User: The target is an SprT-like domain-containing protein from Nostocales.

Target sequence: MEDWQVFCTQWQQRLKLQDWDVNVKIVSLREMGESLSGSVTYNIGKKIADIKLIKPEDYPCDSMRPQDMEETLVHELLHLHFAPLGIENDTPEQLAEEQAINALAKALIQFKRSTTPMENFPEG

Starting nanobody, numbered sequentially: QLQLVESGGGLVQAGGSMRLSCAASRNIFILLMGWHRQAPGKQRELVAKILLDLTQYADSVKGRFTISRDNTKNTVYLQMNSLKVEDTAVYYCAAYDTRTGRTYWGQGTQVTVSS

In silico complex, binder last:
Amino acid sequence: MEDWQVFCTQWQQRLKLQDWDVNVKIVSLREMGESLSGSVTYNIGKKIADIKLIKPEDYPCDSMRPQDMEETLVHELLHLHFAPLGIENDTPEQLAEEQAINALAKALIQFKRSTTPMENFPEG
Amino acid sequence: QLQLVESGGGLVQAGGSMRLSCAASRNIFILLMGWHRQAPGKQRELVAKILLDLTQYADSVKGRFTISRDNTKNTVYLQMNSLKVEDTAVYYCAAYDTRTGRTYWGQGTQVTVSS
């Protein structure tokens, strides 16, 4: 079994979130209580956060894309950078935040996992 | 649209140092930023790239070049140390917006390393 707490600590360093005390727990879909791949709850004042990630066997079989636990972890950690904005649920601002976090998490994972030689940026 | 303006190029002796700057016309926080170079008669090559605090370098410049950024100034830097004649090239700043797939280029700045 991989140690997701160690992966979290490593990503906190890359994301400059070392001042947060983050706990990671792998949970079942039933334990999550929602149809989410991951979740984060936090206290900004104490800089404490709890991240839950759904175990791989509980991923929805109808997903349009392969599920990626590391990308989900990065996604949840990125919420800590945005937390001071206090954005309310079900608002256009929340949608914009989620879209930005999704794009950024995807790019960060691709950046970290590159095993090819340095390649030029795509021509615009 | 995003505009990128490079500065800091010029003539330098081998073994010397130089810092290039790339000023962006808007916020660069979520952009993949990079420096490319093109020597005469050669294809343009990526030298260094940065996304947040993650950096990668071409093997030919590792340990000698450092890419960094200052988000408050919307500026990316390339610190070039221990310069070699083979580092002579036009250096281009580039920005890639991972959300749209769009790449933006500056006009380039000449770096010439003399022996």

Advisor: All structures and binding outcomes here are predictions, with no experiments behind them.

User: Would the A94F mutant be a stronger or a weaker candidate for binding the target?

Advisor: Weaker, by prediction. The binder's Ala94, in CDR3, rests against target Phe121, and with phenylalanine there is no reliably modelled complex. The ring may simply need too much room.

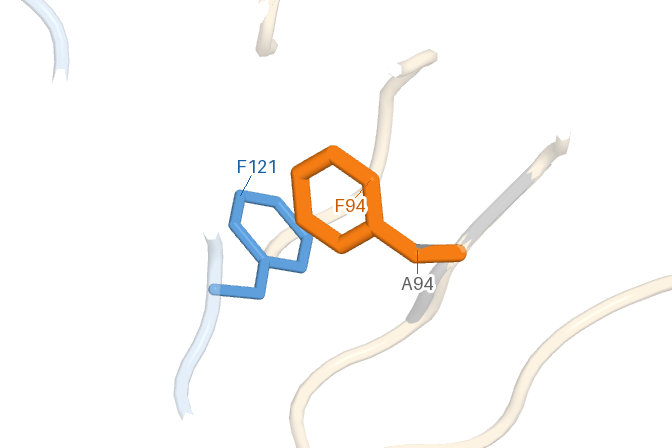
A94F overlaid on the reference pose, with the old side chain gray, the new one orange and target Phe121 blue. In every panel, a dashed line is a polar contact in that particular model; the description keeps to bonds found in a majority of the models.

User: Suppose L32D were present. Would the nanobody become a poorer binder?

Advisor: Yes, a poorer one is predicted. Leu32 in CDR1 contacts the target's Phe111 and Phe121, while the mutant cannot be placed with confidence. Burying a charge against these rings is probably costly.

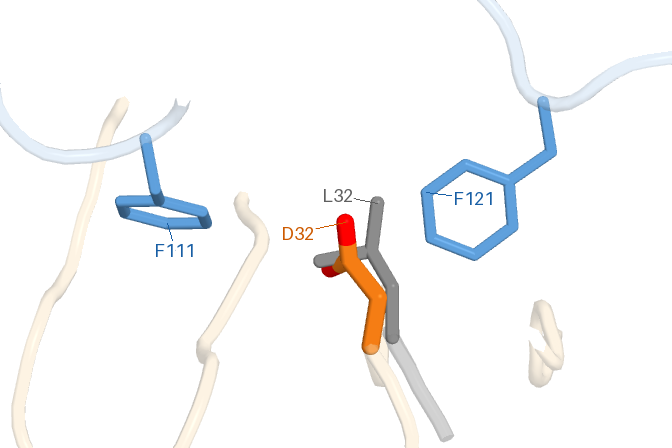
L32D beside target Phe111 and Phe121.

User: Should Q56I be avoided?

Advisor: Yes, predicted binding drops. Gln56 in CDR2 lies against target Phe111 and hydrogen-bonds to its backbone. An isoleucine side chain cannot make that bond, which may explain why no dependable pose emerges.

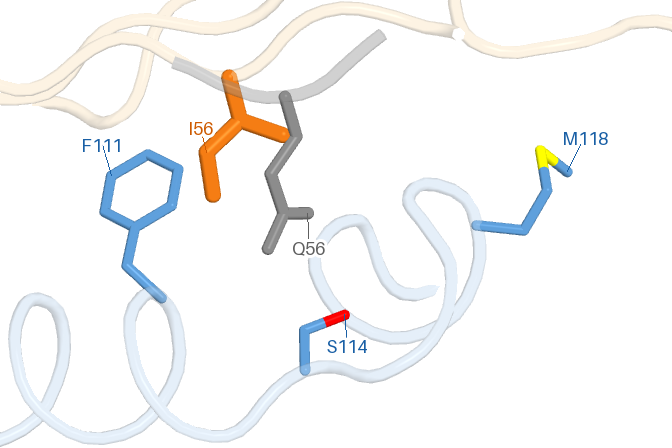
Q56I with target Phe111, Ser114 and Met118.

User: Would L54V make a stronger or a weaker candidate?

Advisor: Weaker, the prediction suggests. Leu54 in CDR2 touches the target's Arg14, Leu108 and Phe111. Valine is shorter and may not span this patch, though the mutant's placement is uncertain.

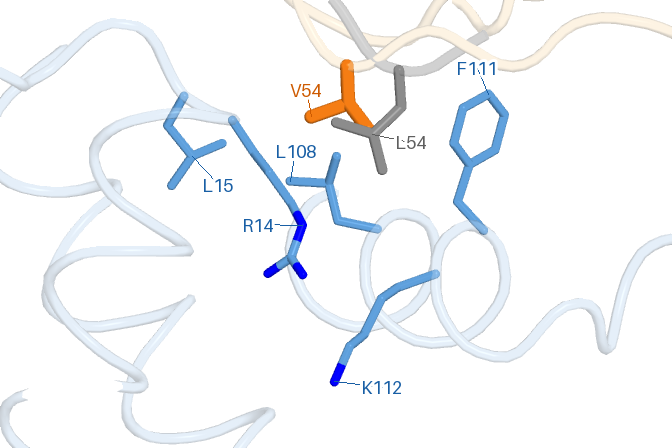
L54V among target Arg14, Leu15, Leu108, Phe111 and Lys112.

User: Suppose I30L were present. Would binding be poorer?

Advisor: No, it is predicted to be far better, and this mutant becomes the reference. In CDR1, Ile30 touches target Leu104, whereas Leu30 meets target Phe82. The neighboring binder residue Phe29 gains contact with the target's Leu15, Lys16 and His81. Meanwhile, binder Asp53 loses its packing and salt bridge with target Lys16, and binder Arg99 leaves target Ala103. Moving the side chain's branch point may let the loop settle differently and bring its aromatic ring into use.

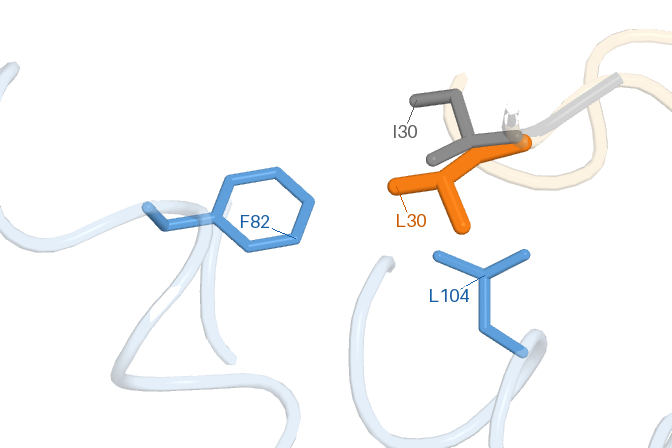
I30L with target Phe82 and Leu104, the earlier binder overlaid on the new pose.

User: Should F29L be avoided?

Advisor: Yes, computed binding falls. Phe29 in CDR1 sits against the target's Leu15, Lys16 and His81, but leucine only grazes the latter two. The broad ring seems to cover this surface better.

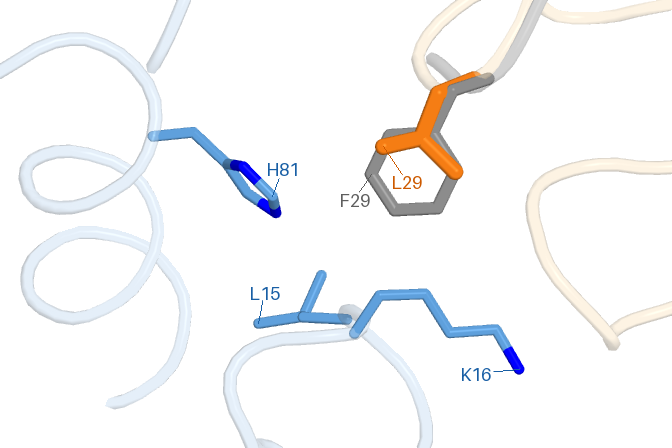
F29L near target Leu15, Lys16 and His81.

User: Would the G34S mutant be stronger or weaker?

Advisor: Far weaker, by prediction. Gly34 in CDR1 just brushes target Phe121, and serine makes no lasting contact. Binder His36 loses its packing against target Asn120 and its hydrogen bond to the Phe121 backbone, while binder Phe29 leaves target Leu15. Even a small side chain here may displace the target's loop.

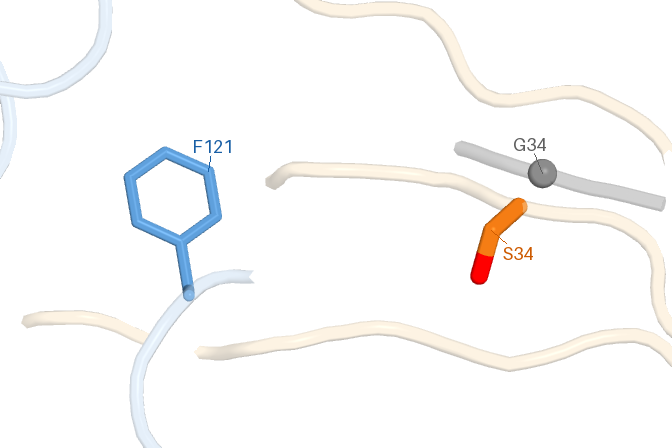
G34S beside target Phe121.

User: Suppose the binder carried Y96E. Would it bind more poorly?

Advisor: Yes, much more poorly in the prediction. Tyr96 in CDR3 lies against the target's Phe121 and Pro122, and the mutant has no trustworthy pose. Aromatic rings pair well with phenylalanine and proline, so a flexible, charged glutamate is probably a poor substitute.

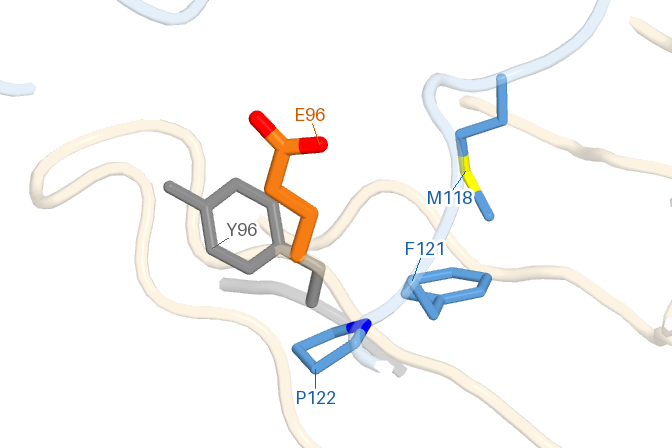
Y96E with target Met118, Phe121 and Pro122.

User: Is L54Q a replacement to avoid?

Advisor: Yes, predicted binding drops sharply. In the reference, Leu54 contacts the target's Arg14, Phe111 and Lys112. Glutamine keeps the first two and hydrogen-bonds to the backbone of target Leu108, and binder Asp53 regains its salt bridge to target Lys16. However, the binder's Phe29 and Leu52 lose target Leu15 and Arg14, respectively, and its Lys49 loses a hydrogen bond to the target's Pro117 backbone. The new polar bonds apparently cannot make up for leucine's hydrophobic fit.

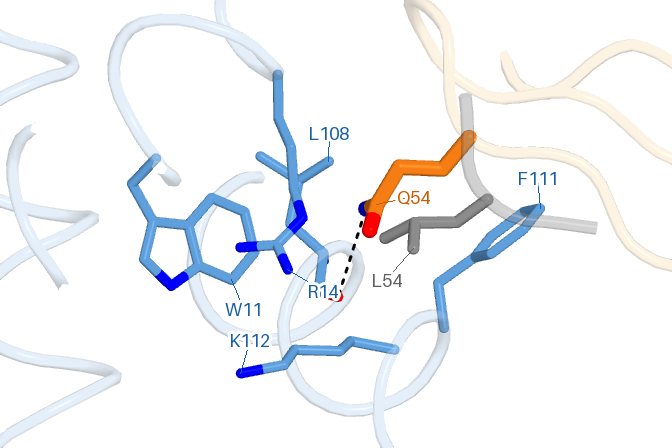
L54Q among target Trp11, Arg14, Leu108, Phe111 and Lys112.

User: Would A94V give a stronger or a weaker candidate?

Advisor: A weaker one is expected. Valine touches target Phe121 as alanine does. Binder Lys49 gains a hydrogen bond to the target's Glu119 backbone, and binder Gln56 reaches target Met118. But the framework's His36 and Arg44 lose hydrogen bonds to target Phe121 and Asn120, respectively. Together with A94F, this suggests that extra bulk pushes the target's loop out of place.

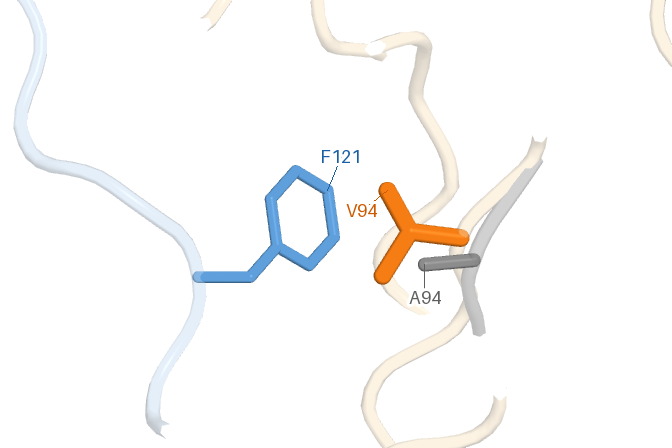
A94V beside target Phe121.

User: Suppose L54V were present alongside Leu30. Would the binder be poorer?

Advisor: Yes, far poorer as modelled. Leu54 lies against the target's Arg14, Phe111 and Lys112, while valine yields no convincing complex. The CDR1 replacement does not seem to compensate for the shorter side chain.

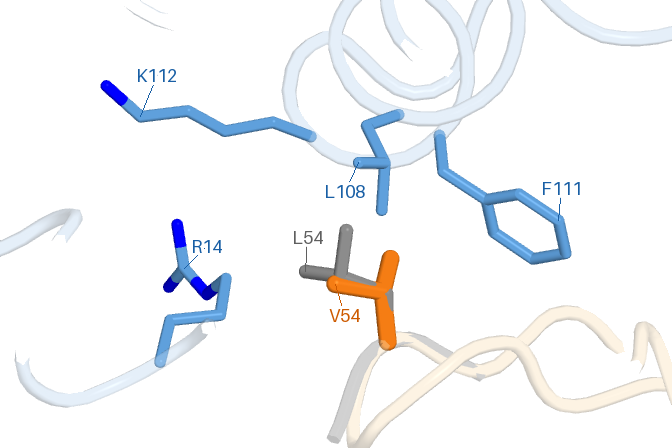
L54V overlaid on the reference pose, with target Arg14, Leu108, Phe111 and Lys112.

User: Should I50V be avoided?

Advisor: Not necessarily; it is predicted to be neutral, and the reference keeps Ile50. Either side chain at this CDR2 position only skims target Phe111, which may be why trimming it matters little. Binder Arg99 picks up target Leu104 without evident benefit.

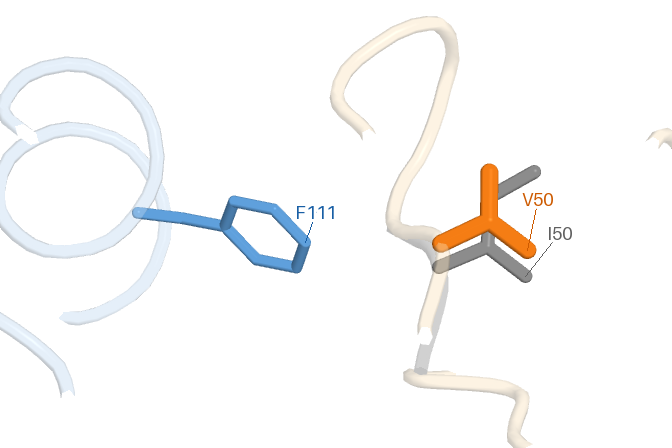
I50V near target Phe111.

User: Would the T103S mutant be stronger or weaker?

Advisor: Neither; it is computed to be about equivalent, so the reference stands. Thr103 in CDR3 touches target Phe121 and hydrogen-bonds to the target's Pro122 backbone. Serine keeps only the bond. The binder's Trp105 now meets Phe121, perhaps compensating, while its Arg44 forms a salt bridge with target Glu123 and its Arg99 touches target Leu104.

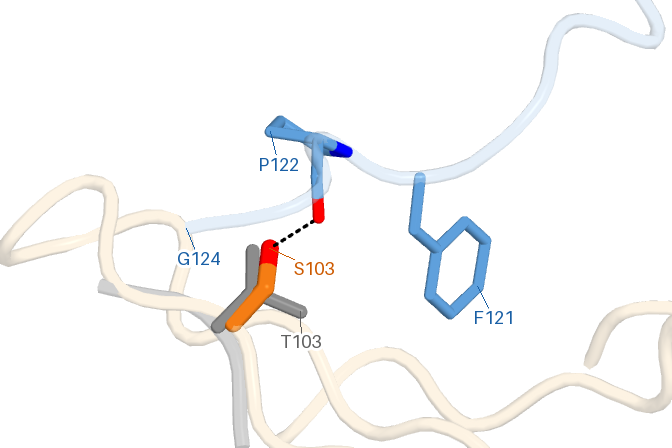
T103S with target Phe121, Pro122 and Gly124.

User: Suppose it were T103D instead. Would binding suffer?

Advisor: Yes, severely, according to the prediction. Threonine's contacts with target Phe121 and Pro122 give way to an unresolved binding mode. Unlike threonine and serine, aspartate has no hydroxyl to donate a hydrogen bond, and its charge may repel target Glu123.

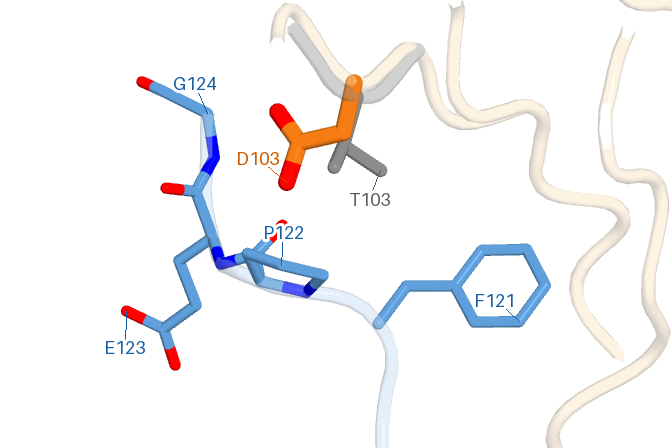
T103D overlaid on the reference pose, with target Phe121, Pro122, Glu123 and Gly124.

User: Should T98F be avoided?

Advisor: No, it boosts predicted binding and joins I30L in the new reference. Thr98 in CDR3 touches target Leu104, whereas phenylalanine spreads across Ala103, Leu104 and Ala107 of that helix. The small alanines plausibly leave a shallow hydrophobic bed for the ring. Binder Gln56 also shifts from target Phe111 to Thr116 and Met118, hydrogen-bonding to the Thr116 backbone.

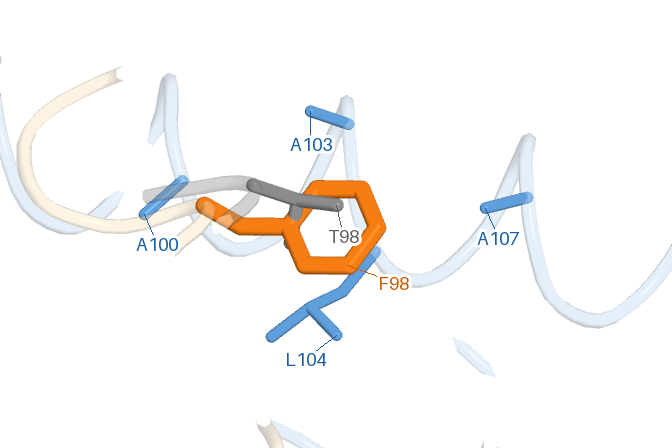
T98F with target Ala100, Ala103, Leu104 and Ala107.

User: Would D53W make a stronger or a weaker candidate?

Advisor: Much weaker, the prediction indicates. Asp53 in CDR2 rests against target Arg14 and forms a salt bridge with it. Tryptophan touches target Lys16 instead, and the binder's Phe29 and Leu52 lose target Leu15 and Arg14, respectively. Both the lost charge and the added bulk could contribute.

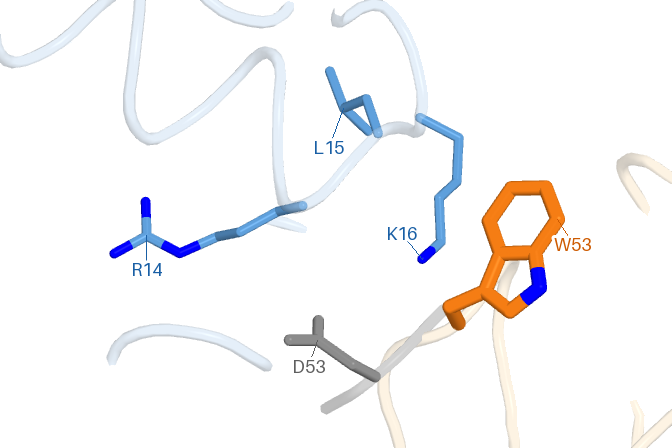
D53W near target Arg14, Leu15 and Lys16.

User: Suppose L54V were added with both Leu30 and Phe98 in place. Would the binder be poorer?

Advisor: Yes, a far poorer one is predicted. Leu54 reaches the target's Arg14, Leu108, Phe111 and Lys112, but valine retains only Phe111. Binder Lys49 loses its hydrogen bonds to target Thr116 and Pro117, and binder Phe29 parts from target Leu15. Leucine's reach appears to steady the surrounding interface too.

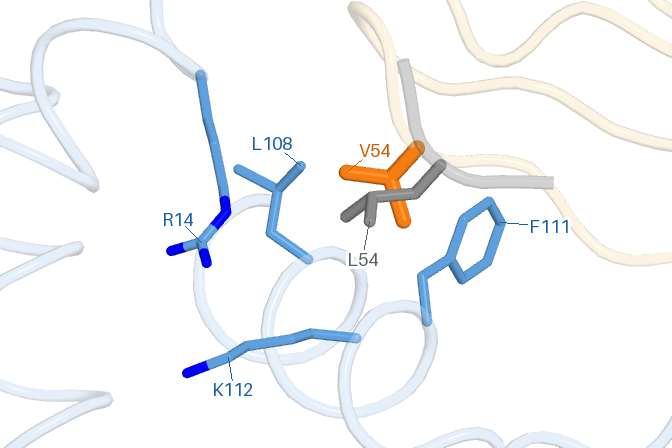
L54V with target Arg14, Leu108, Phe111 and Lys112.

User: Which design is best overall?

Advisor: The one carrying I30L and T98F, which has a confidently modelled interface and is predicted to bind far better than the starting nanobody.

Its sequence: QLQLVESGGGLVQAGGSMRLSCAASRNIFLLLMGWHRQAPGKQRELVAKILLDLTQYADSVKGRFTISRDNTKNTVYLQMNSLKVEDTAVYYCAAYDFRTGRTYWGQGTQVTVSS

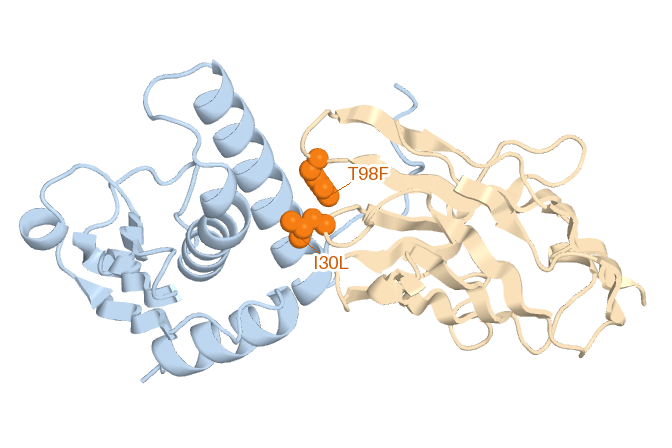
The final complex, with the target pale blue, the binder pale orange and the I30L and T98F side chains as orange spheres.

User: What does this target want from a binder?

Advisor: The predictions favor well-fitted hydrophobic side chains against the target's helices: Phe29 near target Leu15 and His81, Leu54 between target Arg14 and Phe111, and Phe98 over target Ala103, Leu104 and Ala107. They prefer leucine to isoleucine at binder position 30, perhaps indirectly, since it has no steady target contact in the final complex. Binder Asp53 supplies a matching charge for target Arg14.

Around the target's Phe121 loop, they favor the binder's Leu32 and Tyr96 for packing, tiny Gly34 and Ala94 for apparent clearance, and threonine or serine at 103 for a backbone hydrogen bond. Binder Gln56 adds polar bonds nearby. The binder's His36, Arg44, Leu46, Lys49, Leu51, Leu52 and Arg99 also line the interface, though no replacement tests them.

The predictions argue against adding bulk at binder positions 34 and 94, acidic residues at 32, 96 and 103, leucine at 29, tryptophan at 53, valine or glutamine at 54, and isoleucine at 56.